Minibinder variants against a PaaI family thioesterase

The site on this PaaI family thioesterase from Eubacteriales poses a problem of mixed chemistry. Its strands expose aliphatic and aromatic side chains among threonines and an aspartate, while the adjoining loops present polar and basic groups. A binder has to cover the nonpolar surface without stranding those polar groups away from water or a partner.

Target sequence: MKQILPENRGIEDNLFNAICTRFDELHAHQTFGISLTYMGPGTVGMKMITGQEFTTVQTRLHGGVIAALLDTAMGQAVVSLGKVGTVTLDMSLNYLAPVFLGTELEAEGNVIHAGRSTAVTEANVYDNNGKLVATSRGTFFVTNKPDITGAS

Starting binder, a helical design of 88 residues: SEEELDKGIAAMAKAGSVDEVQALLLAYLKAQGFSEKLAKRVSALMDKHEKKLKAFYKSMKKAGKDKKKRVKAVDDYQAELAELWLAQ

Backbone model:
Amino acid sequence: MKQILPENRGIEDNLFNAICTRFDELHAHQTFGISLTYMGPGTVGMKMITGQEFTTVQTRLHGGVIAALLDTAMGQAVVSLGKVGTVTLDMSLNYLAPVFLGTELEAEGNVIHAGRSTAVTEANVYDNNGKLVATSRGTFFVTNKPDITGAS
Amino acid sequence: SEEELDKGIAAMAKAGSVDEVQALLLAYLKAQGFSEKLAKRVSALMDKHEKKLKAFYKSMKKAGKDKKKRVKAVDDYQAELAELWLAQ
Repeated sequence: MKQILPENRGIEDNLFNAICTRFDELHAHQTFGISLTYMGPGTVGMKMITGQEFTTVQTRLHGGVIAALLDTAMGQAVVSLGKVGTVTLDMSLNYLAPVFLGTELEAEGNVIHAGRSTAVTEANVYDNNGKLVATSRGTFFVTNKPDITGAS
Repeated sequence: SEEELDKGIAAMAKAGSVDEVQALLLAYLKAQGFSEKLAKRVSALMDKHEKKLKAFYKSMKKAGKDKKKRVKAVDDYQAELAELWLAQ
């Protein structure tokens, strides 16, 4: 089924379309069921359906899946500035509430500070009711070589 | 701000030693939000690759007052640090 295109919030159309296409082509994004909802310079929205096979014993969503959503949102916010590649230097996460199977999660990622080859970002994850369930902050080197982050 | 970033890069270009350019780069990263712990890890990486740090210092001196060459030298060195980071 054709997905609704994300809202473009001020990125040049050719770049916007290229970024969206690359995002949807990544197998990890397909596996986690992550799709973009909006993207602008240094800001991104995305959603994840938690009906996938990522639960623990009691239908509680594994915290590592929420971490993957946060990391994806932060990295994508940097990419939305037109950056070629990124290297995550560190990331901190706070889990604020449990998430259970069947919850649709929404994430937002934002660049807090961008240098020429650096970025500091934050991200938030919300449940269906708009409740903040997790937050993160990350620090990145920005590279001028594509695919460097996938070296292994 | 861009003005603060440009001042940091200009200070690196005016550094009188390899040790000074290293300290100024770390201050530049911390001003952009790098934690003290992360800055120490980057500093240790720079120390392990002293020849590359010396080359960075020389590239900043060679750039002189040329703003574009200064920016390129800093960006190229940080990209090199990212590659070294992944290799450890």

All structures and binding effects here were predicted by computation, and none was measured.

Step 1 made L29M+D75G in the starting binder. L29 had only grazed target T118 and F141, while D75 lay against target R116 and hydrogen-bonded to S117. The model suggested that the pair left affinity lower than before. The variant could not be placed reliably, so lost aspartate contacts and a helix loosened by glycine were only possible causes. The start remained the running best.

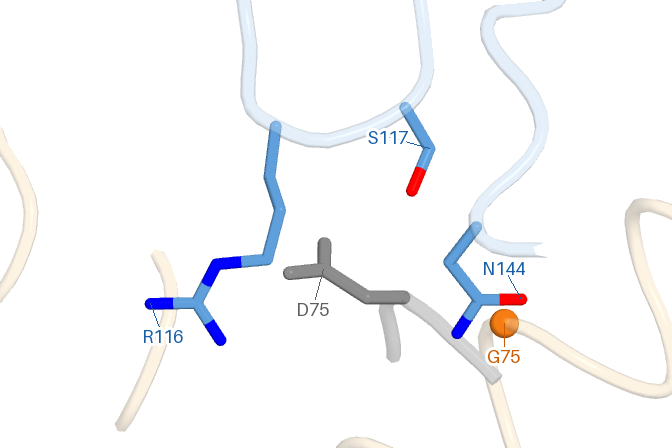
Binder mutation D75G near target R116, S117 and N144, with the old side chain gray, the new one orange and target residues blue. Each close-up shows one of several predicted models, with close polar atoms joined by dashes; the text follows the consensus of the predictions, so the two can differ.

Step 2 made L5E+F34M. Binder L5, in the first helix, had scarcely reached target G115 and R116, and the loop residue F34 rested on target L89, T118, T139 and F141. Together the mutations gave a greatly improved predicted affinity and were carried forward. E5 settled against target G115 and R116, hydrogen-bonding to the arginine's backbone, while M34 kept the T118 and F141 contacts. Binder Q32 now bonded to the backbone of target S117 and T118, although binder E2 and D6 lost their salt bridges to R116. A closer fit along the target backbone may have explained the gain, but neither mutation could be credited alone.

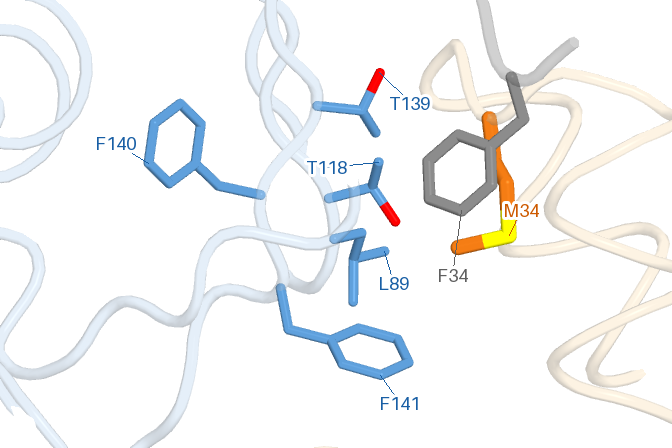
Binder mutation F34M beside target L89, T118, T139 and F141.

Step 3 made G33Q+L86W. Binder G33, in a loop, had lightly brushed target H113 and V120, and L86, in the fifth helix, touched target V87. The predicted outcome was a loss of binding, and the pair was dropped. Q33 hydrogen-bonded to target H113 and W86 still met V87, so the contacts did not explain the decline.

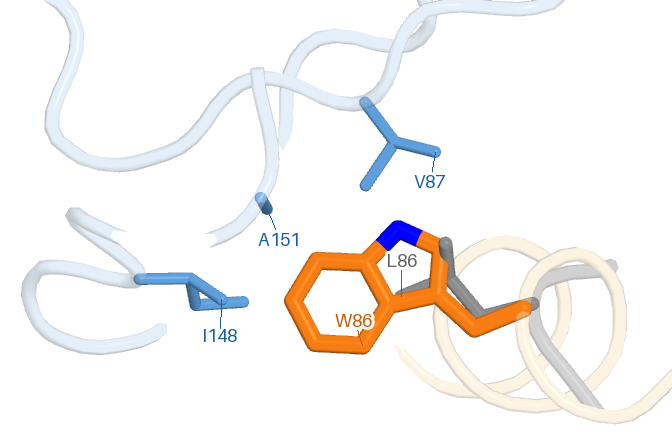
Binder mutation L86W with target V87, I148 and A151.

Step 4 made A82M+W85Y in the fifth helix. Binder A82 had faced target V87 and F141, and W85 covered target L89 and F141. Modelled binding deteriorated sharply, and the running best stood. M82 additionally reached target T143, while Y85 met target V87 and L89 and bonded to the L89 backbone, but left F141. Crowding at position 82 or the smaller ring at 85 may have outweighed the added contacts.

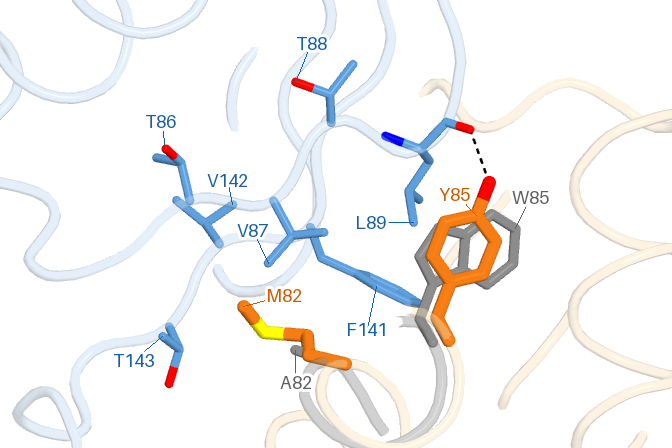
Binder mutations A82M+W85Y with target V87, L89, F141 and T143.

Step 5 made D75Q+E83L. In the running best, D75 formed a salt bridge with target R116 and E83 leaned on target I148. The model put affinity lower than before, and neither mutation was kept. Q75 made only glancing contact with target R116 and N144, and L83 touched target I148 and T149. Removing the charge at 75 plausibly hurt, even though binder E2, E5 and D6 gained salt bridges to the same arginine.

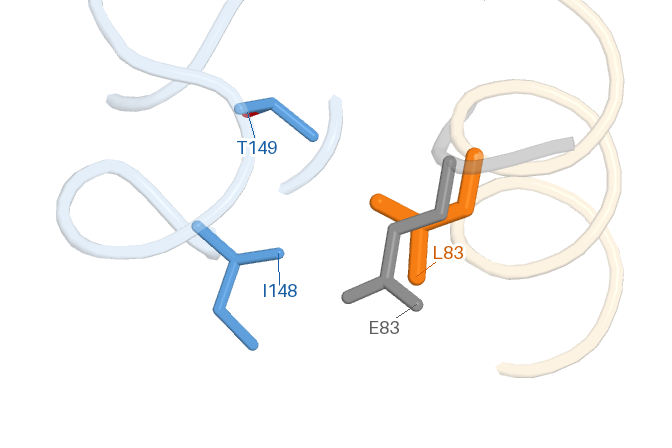
Binder mutation E83L beside target I148 and T149.

Step 6 made L38W+L81F. Binder L38, in the third helix, had sat against target L89, D90 and T139, while L81 just reached target F141. The computed affinity was severely compromised, and the pair was discarded. No dependable binding arrangement emerged, though one or both aromatic rings may have been too large for the space a leucine had occupied.

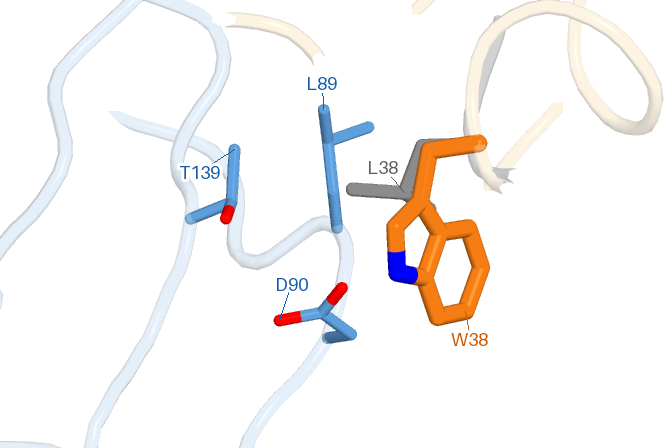
Binder mutation L38W with target L89, D90 and T139.

Step 7 made Y28F+M34A. Binder Y28, in the second helix, had hydrogen-bonded to target S117, and M34 lay across target T118 and F141. The outcome was a large predicted loss of binding, leaving the running best unchanged. F28 still touched target S117 but had no hydroxyl to bond with, and A34 held no consistent contact. Either the missing bond or the lost nonpolar cover could have been responsible.

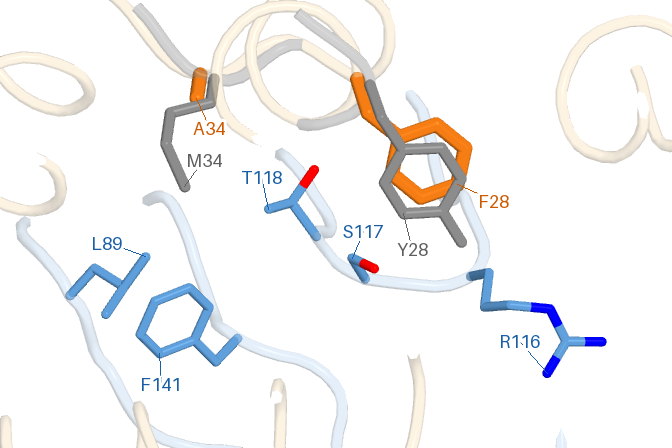
Binder mutations Y28F+M34A with target S117, T118 and F141.

Step 8 made Q32F+G33P. Binder Q32 had touched target G115 and S117 and bonded to the backbone of R116, S117 and T118, while G33 skimmed target H113 and V120. Predicted binding deteriorated greatly, and both mutations were set aside. The variant's position on the target was uncertain. Phenylalanine cannot make glutamine's side-chain hydrogen bonds, and proline restricts a backbone that glycine leaves flexible, so either might have unseated this region.

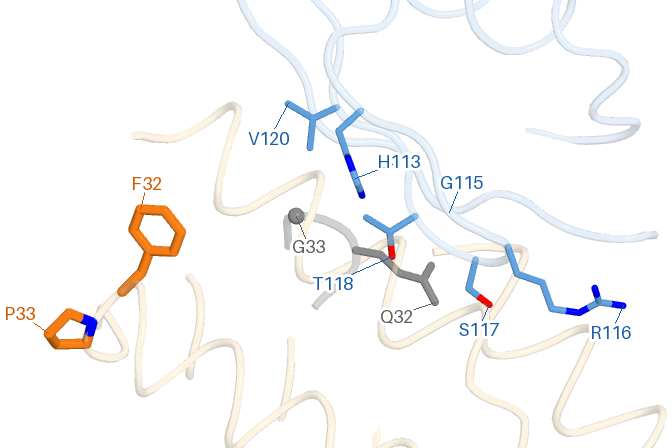
Binder mutations Q32F+G33P, overlaid on the earlier design's pose, with target H113, G115, R116, S117, T118 and V120.

Step 9 made E5Q+A79D. Binder E5 had contacted target G115 and R116, bonding to the latter's backbone, and A79, in the fifth helix, touched target K145. The model indicated higher affinity than before, and this variant became the running best. Q5 retained the backbone bond. D79 hydrogen-bonded to both side chain and backbone of target N144 and also met I148. Giving that target loop a polar partner was a plausible benefit, although A79D was not tried alone.

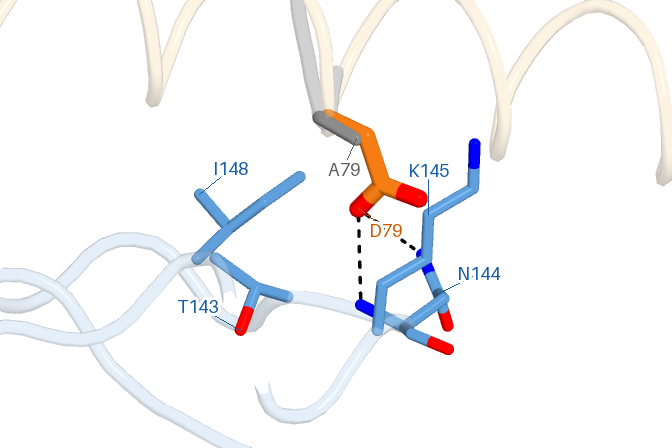
Binder mutation A79D with target T143, N144, K145 and I148.

Step 10 made L81W+A82Y. Both binder residues had rested on target F141, with A82 also meeting target V87. Introduced together, the mutations gave a badly compromised predicted affinity and were not retained. W81 stayed on target F141, but Y82 left it, touching V87 and I148, and binder M34, L38 and V42 each lost contacts. The larger rings probably disturbed the binder's seating on the strands.

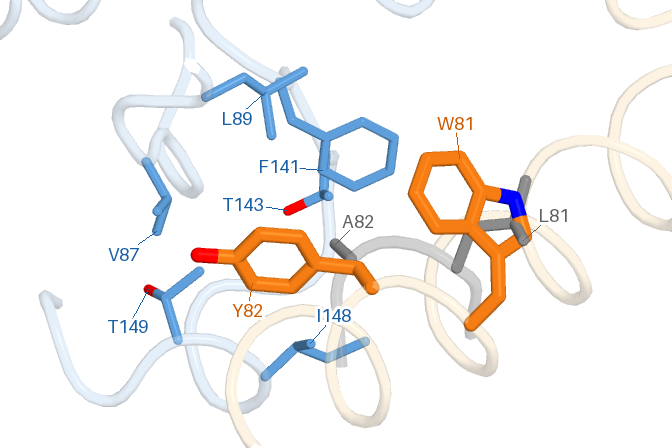
Binder mutations L81W+A82Y with target V87, F141 and I148.

Step 11 made Q5H+I9F in the first helix. Binder Q5 had touched target G115 and bonded to the R116 backbone, while I9 lay at the fringe of that arginine. The computed outcome was a heavy loss of binding, and the running best was kept. With no trustworthy placement of the variant, a poor fit of the rings against this target loop remained conjecture.

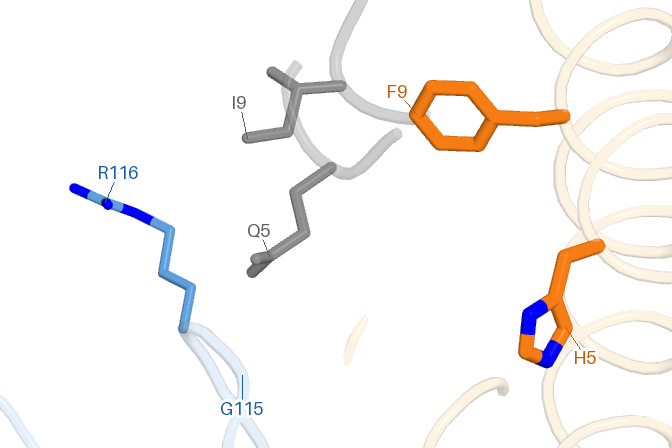
Binder mutations Q5H+I9F, superimposed on the earlier design's pose, near target G115 and R116.

Step 12 made Q78L+A82M. Binder Q78 had lain against target S117 and F141 and bonded to the S117 backbone, and A82 sat over target V87 and F141. Binding deteriorated markedly in the model, and the pair was dropped. Both new side chains contacted only target F141, and binder D75 lost its salt bridge to target R116, though polar contacts formed elsewhere. As in step 4, methionine at 82 may have displaced the helix.

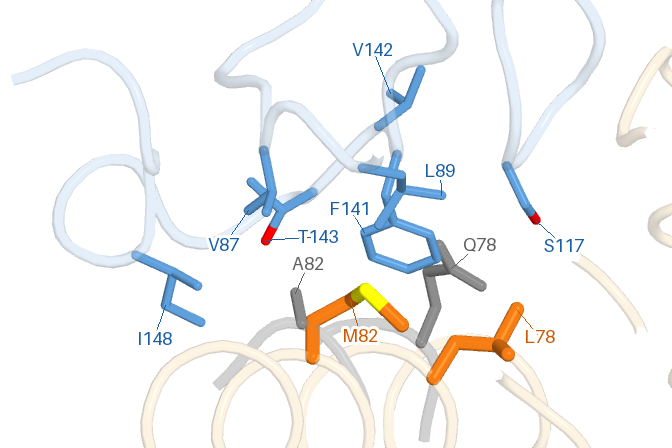
Binder mutations Q78L+A82M with target V87, S117 and F141.

Step 13 made A82I+W85L. Binder A82 had adjoined target V87 and F141, and W85 lay on target L89. The model suggested an affinity far lower than before, so neither mutation went forward. I82 extended to target T143 and I148, L85 met target F141 in place of L89, and binder D79 lost a hydrogen bond to target N144. Bulk at 82 was again suspect, as was removal of the tryptophan.

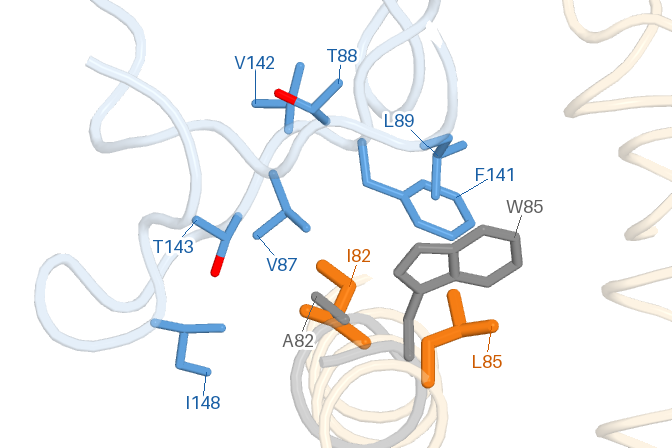
Binder mutations A82I+W85L with target V87, L89, F141, T143 and I148.

Step 14 made V71Q+L81I in the fifth helix, where binder V71 had touched target R116 and L81 touched target F141. Predicted affinity was essentially conserved, and the running best was not replaced. I81 kept the F141 contact and Q71 hydrogen-bonded to target R116, whose salt bridging moved from binder D75 to E2 and D6. These exchanges may have roughly cancelled.

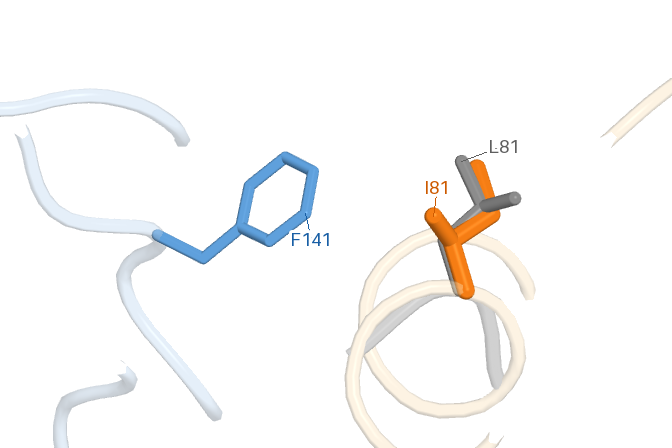
Binder mutation L81I beside target F141.

Step 15 made D75S+A82M. Binder D75 had paired with the charge of target R116 and touched N144, while A82 faced target V87 and F141. The outcome was a steep loss of modelled binding, and the variant was set aside. S75 had no lasting contact, M82 spread onto target V142, T143 and I148, and binder D79 lost its hydrogen bonds to target N144. The methionine's wider reach apparently could not make up for the lost polar interactions.

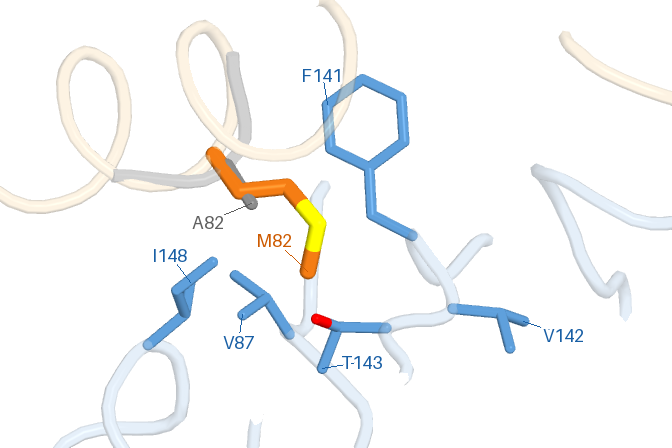
Binder mutation A82M with target V87, F141, V142, T143 and I148.

Step 16 made V74R+D75S. Binder V74 had hardly met target S117, whereas D75 held the salt bridge to target R116 and touched N144. Predicted binding deteriorated severely, and the running best stood. The model found no convincing arrangement for the complex. Removing an acid and adding a base near the target's arginine may have turned attraction into repulsion.

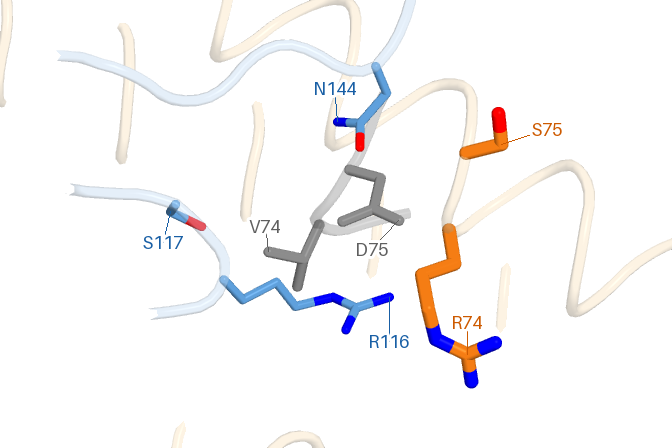
Binder mutations V74R+D75S, laid over the earlier design's pose, with target R116, S117 and N144.

Step 17 made G33N+Q78F. Binder G33 had been marginally in contact with target H113 and V120, and Q78 met target S117 and F141, bonding to the S117 backbone. The model placed affinity lower than before, and the pair was not kept. N33 rested on target H113, while F78 retained both neighbours without the bond. Binder D79 also lost a hydrogen bond to target N144. The ring may have been too bulky, or the binder loop may have preferred glycine.

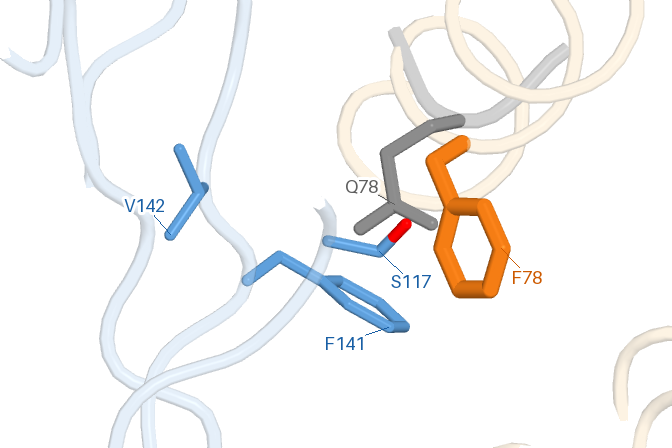
Binder mutation Q78F with target S117, F141 and V142.

Step 18 made Q5E+Q78V. Binder Q5 had touched target G115 and bonded to the R116 backbone, and Q78 bonded to the target's S117 backbone while contacting S117 and F141. The mutations gave an improved predicted affinity and formed the new running best. E5 added contact with target R116, and V78 stayed against S117 and F141. Binder Y28 gained a hydrogen bond to target S117 and binder L29 reached F141, although D79 lost a bond to target N144. The compact valine may have let its neighbours approach, but the restored glutamate could also have contributed.

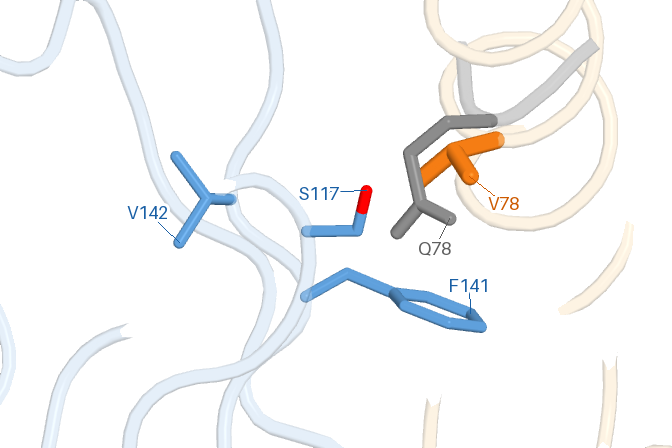
Binder mutation Q78V with target S117, F141 and V142.

Step 19 made L38E+D79A. Binder L38 had covered target L89, D90 and T139, while D79 bonded to the target's N144 backbone and touched N144, K145 and I148. The predicted outcome was a loss of binding, and neither mutation was retained. E38 hydrogen-bonded to target T139 but brought its negative charge close to D90, and A79 touched only target T143. Despite new salt bridges elsewhere, binder L29, V78 and L81 came away from target F141. Charge repulsion and the lost aspartate contacts were both plausible causes.

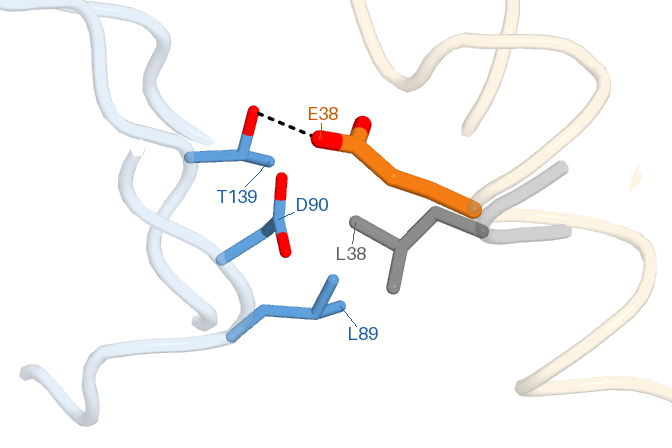
Binder mutation L38E with target L89, D90 and T139.

The best design overall came from step 18. It carried L5E+F34M+Q78V+A79D relative to the start and was predicted to bind far better, with a confidently modelled interface.

Final binder sequence: SEEEEDKGIAAMAKAGSVDEVQALLLAYLKAQGMSEKLAKRVSALMDKHEKKLKAFYKSMKKAGKDKKKRVKAVDDYVDELAELWLAQ

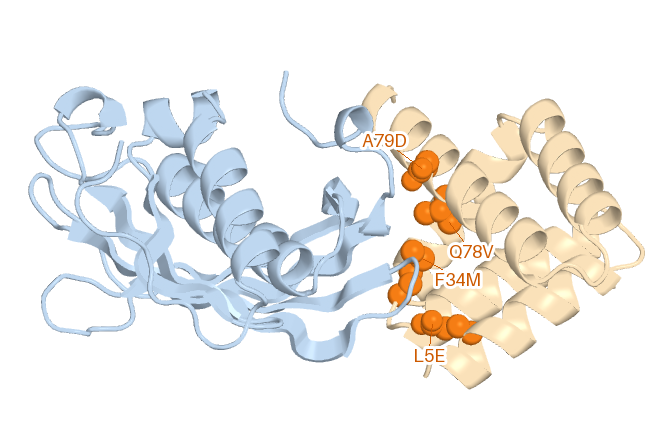
The whole final complex, with the target pale blue, the binder pale orange and side chains that differ from the start as orange spheres.

The predictions favored a closely fitted nonpolar centre. Binder L29, M34, V42, V78, L81 and A82 gathered around target F141, with binder L38 and W85 on target L89 and binder A82 and L86 on target V87. The preferred binder had methionine at 34, leucine at 38, a compact valine at 78 and alanine at 82. Around that centre, the predictions favored polar partners for the target's loops and backbone: binder E5 and Q32 for the backbone from target R116 to T118, the hydroxyl of binder Y28 for target S117, and aspartates at binder positions 75 and 79 for target R116 and N144. Glutamine at 5 or 71 and isoleucine at 81 appeared tolerable.

Because mutations came in pairs, the firmest warnings were those that recurred. Every variant that enlarged binder A82 or put an aromatic ring at 81 was predicted to bind far worse, and predicted binding also fell whenever G33, D75 or W85 was replaced. On thinner evidence, the predictions argued against rings at binder positions 5, 32, 38 and 78, an acid facing target D90, and a base beside target R116.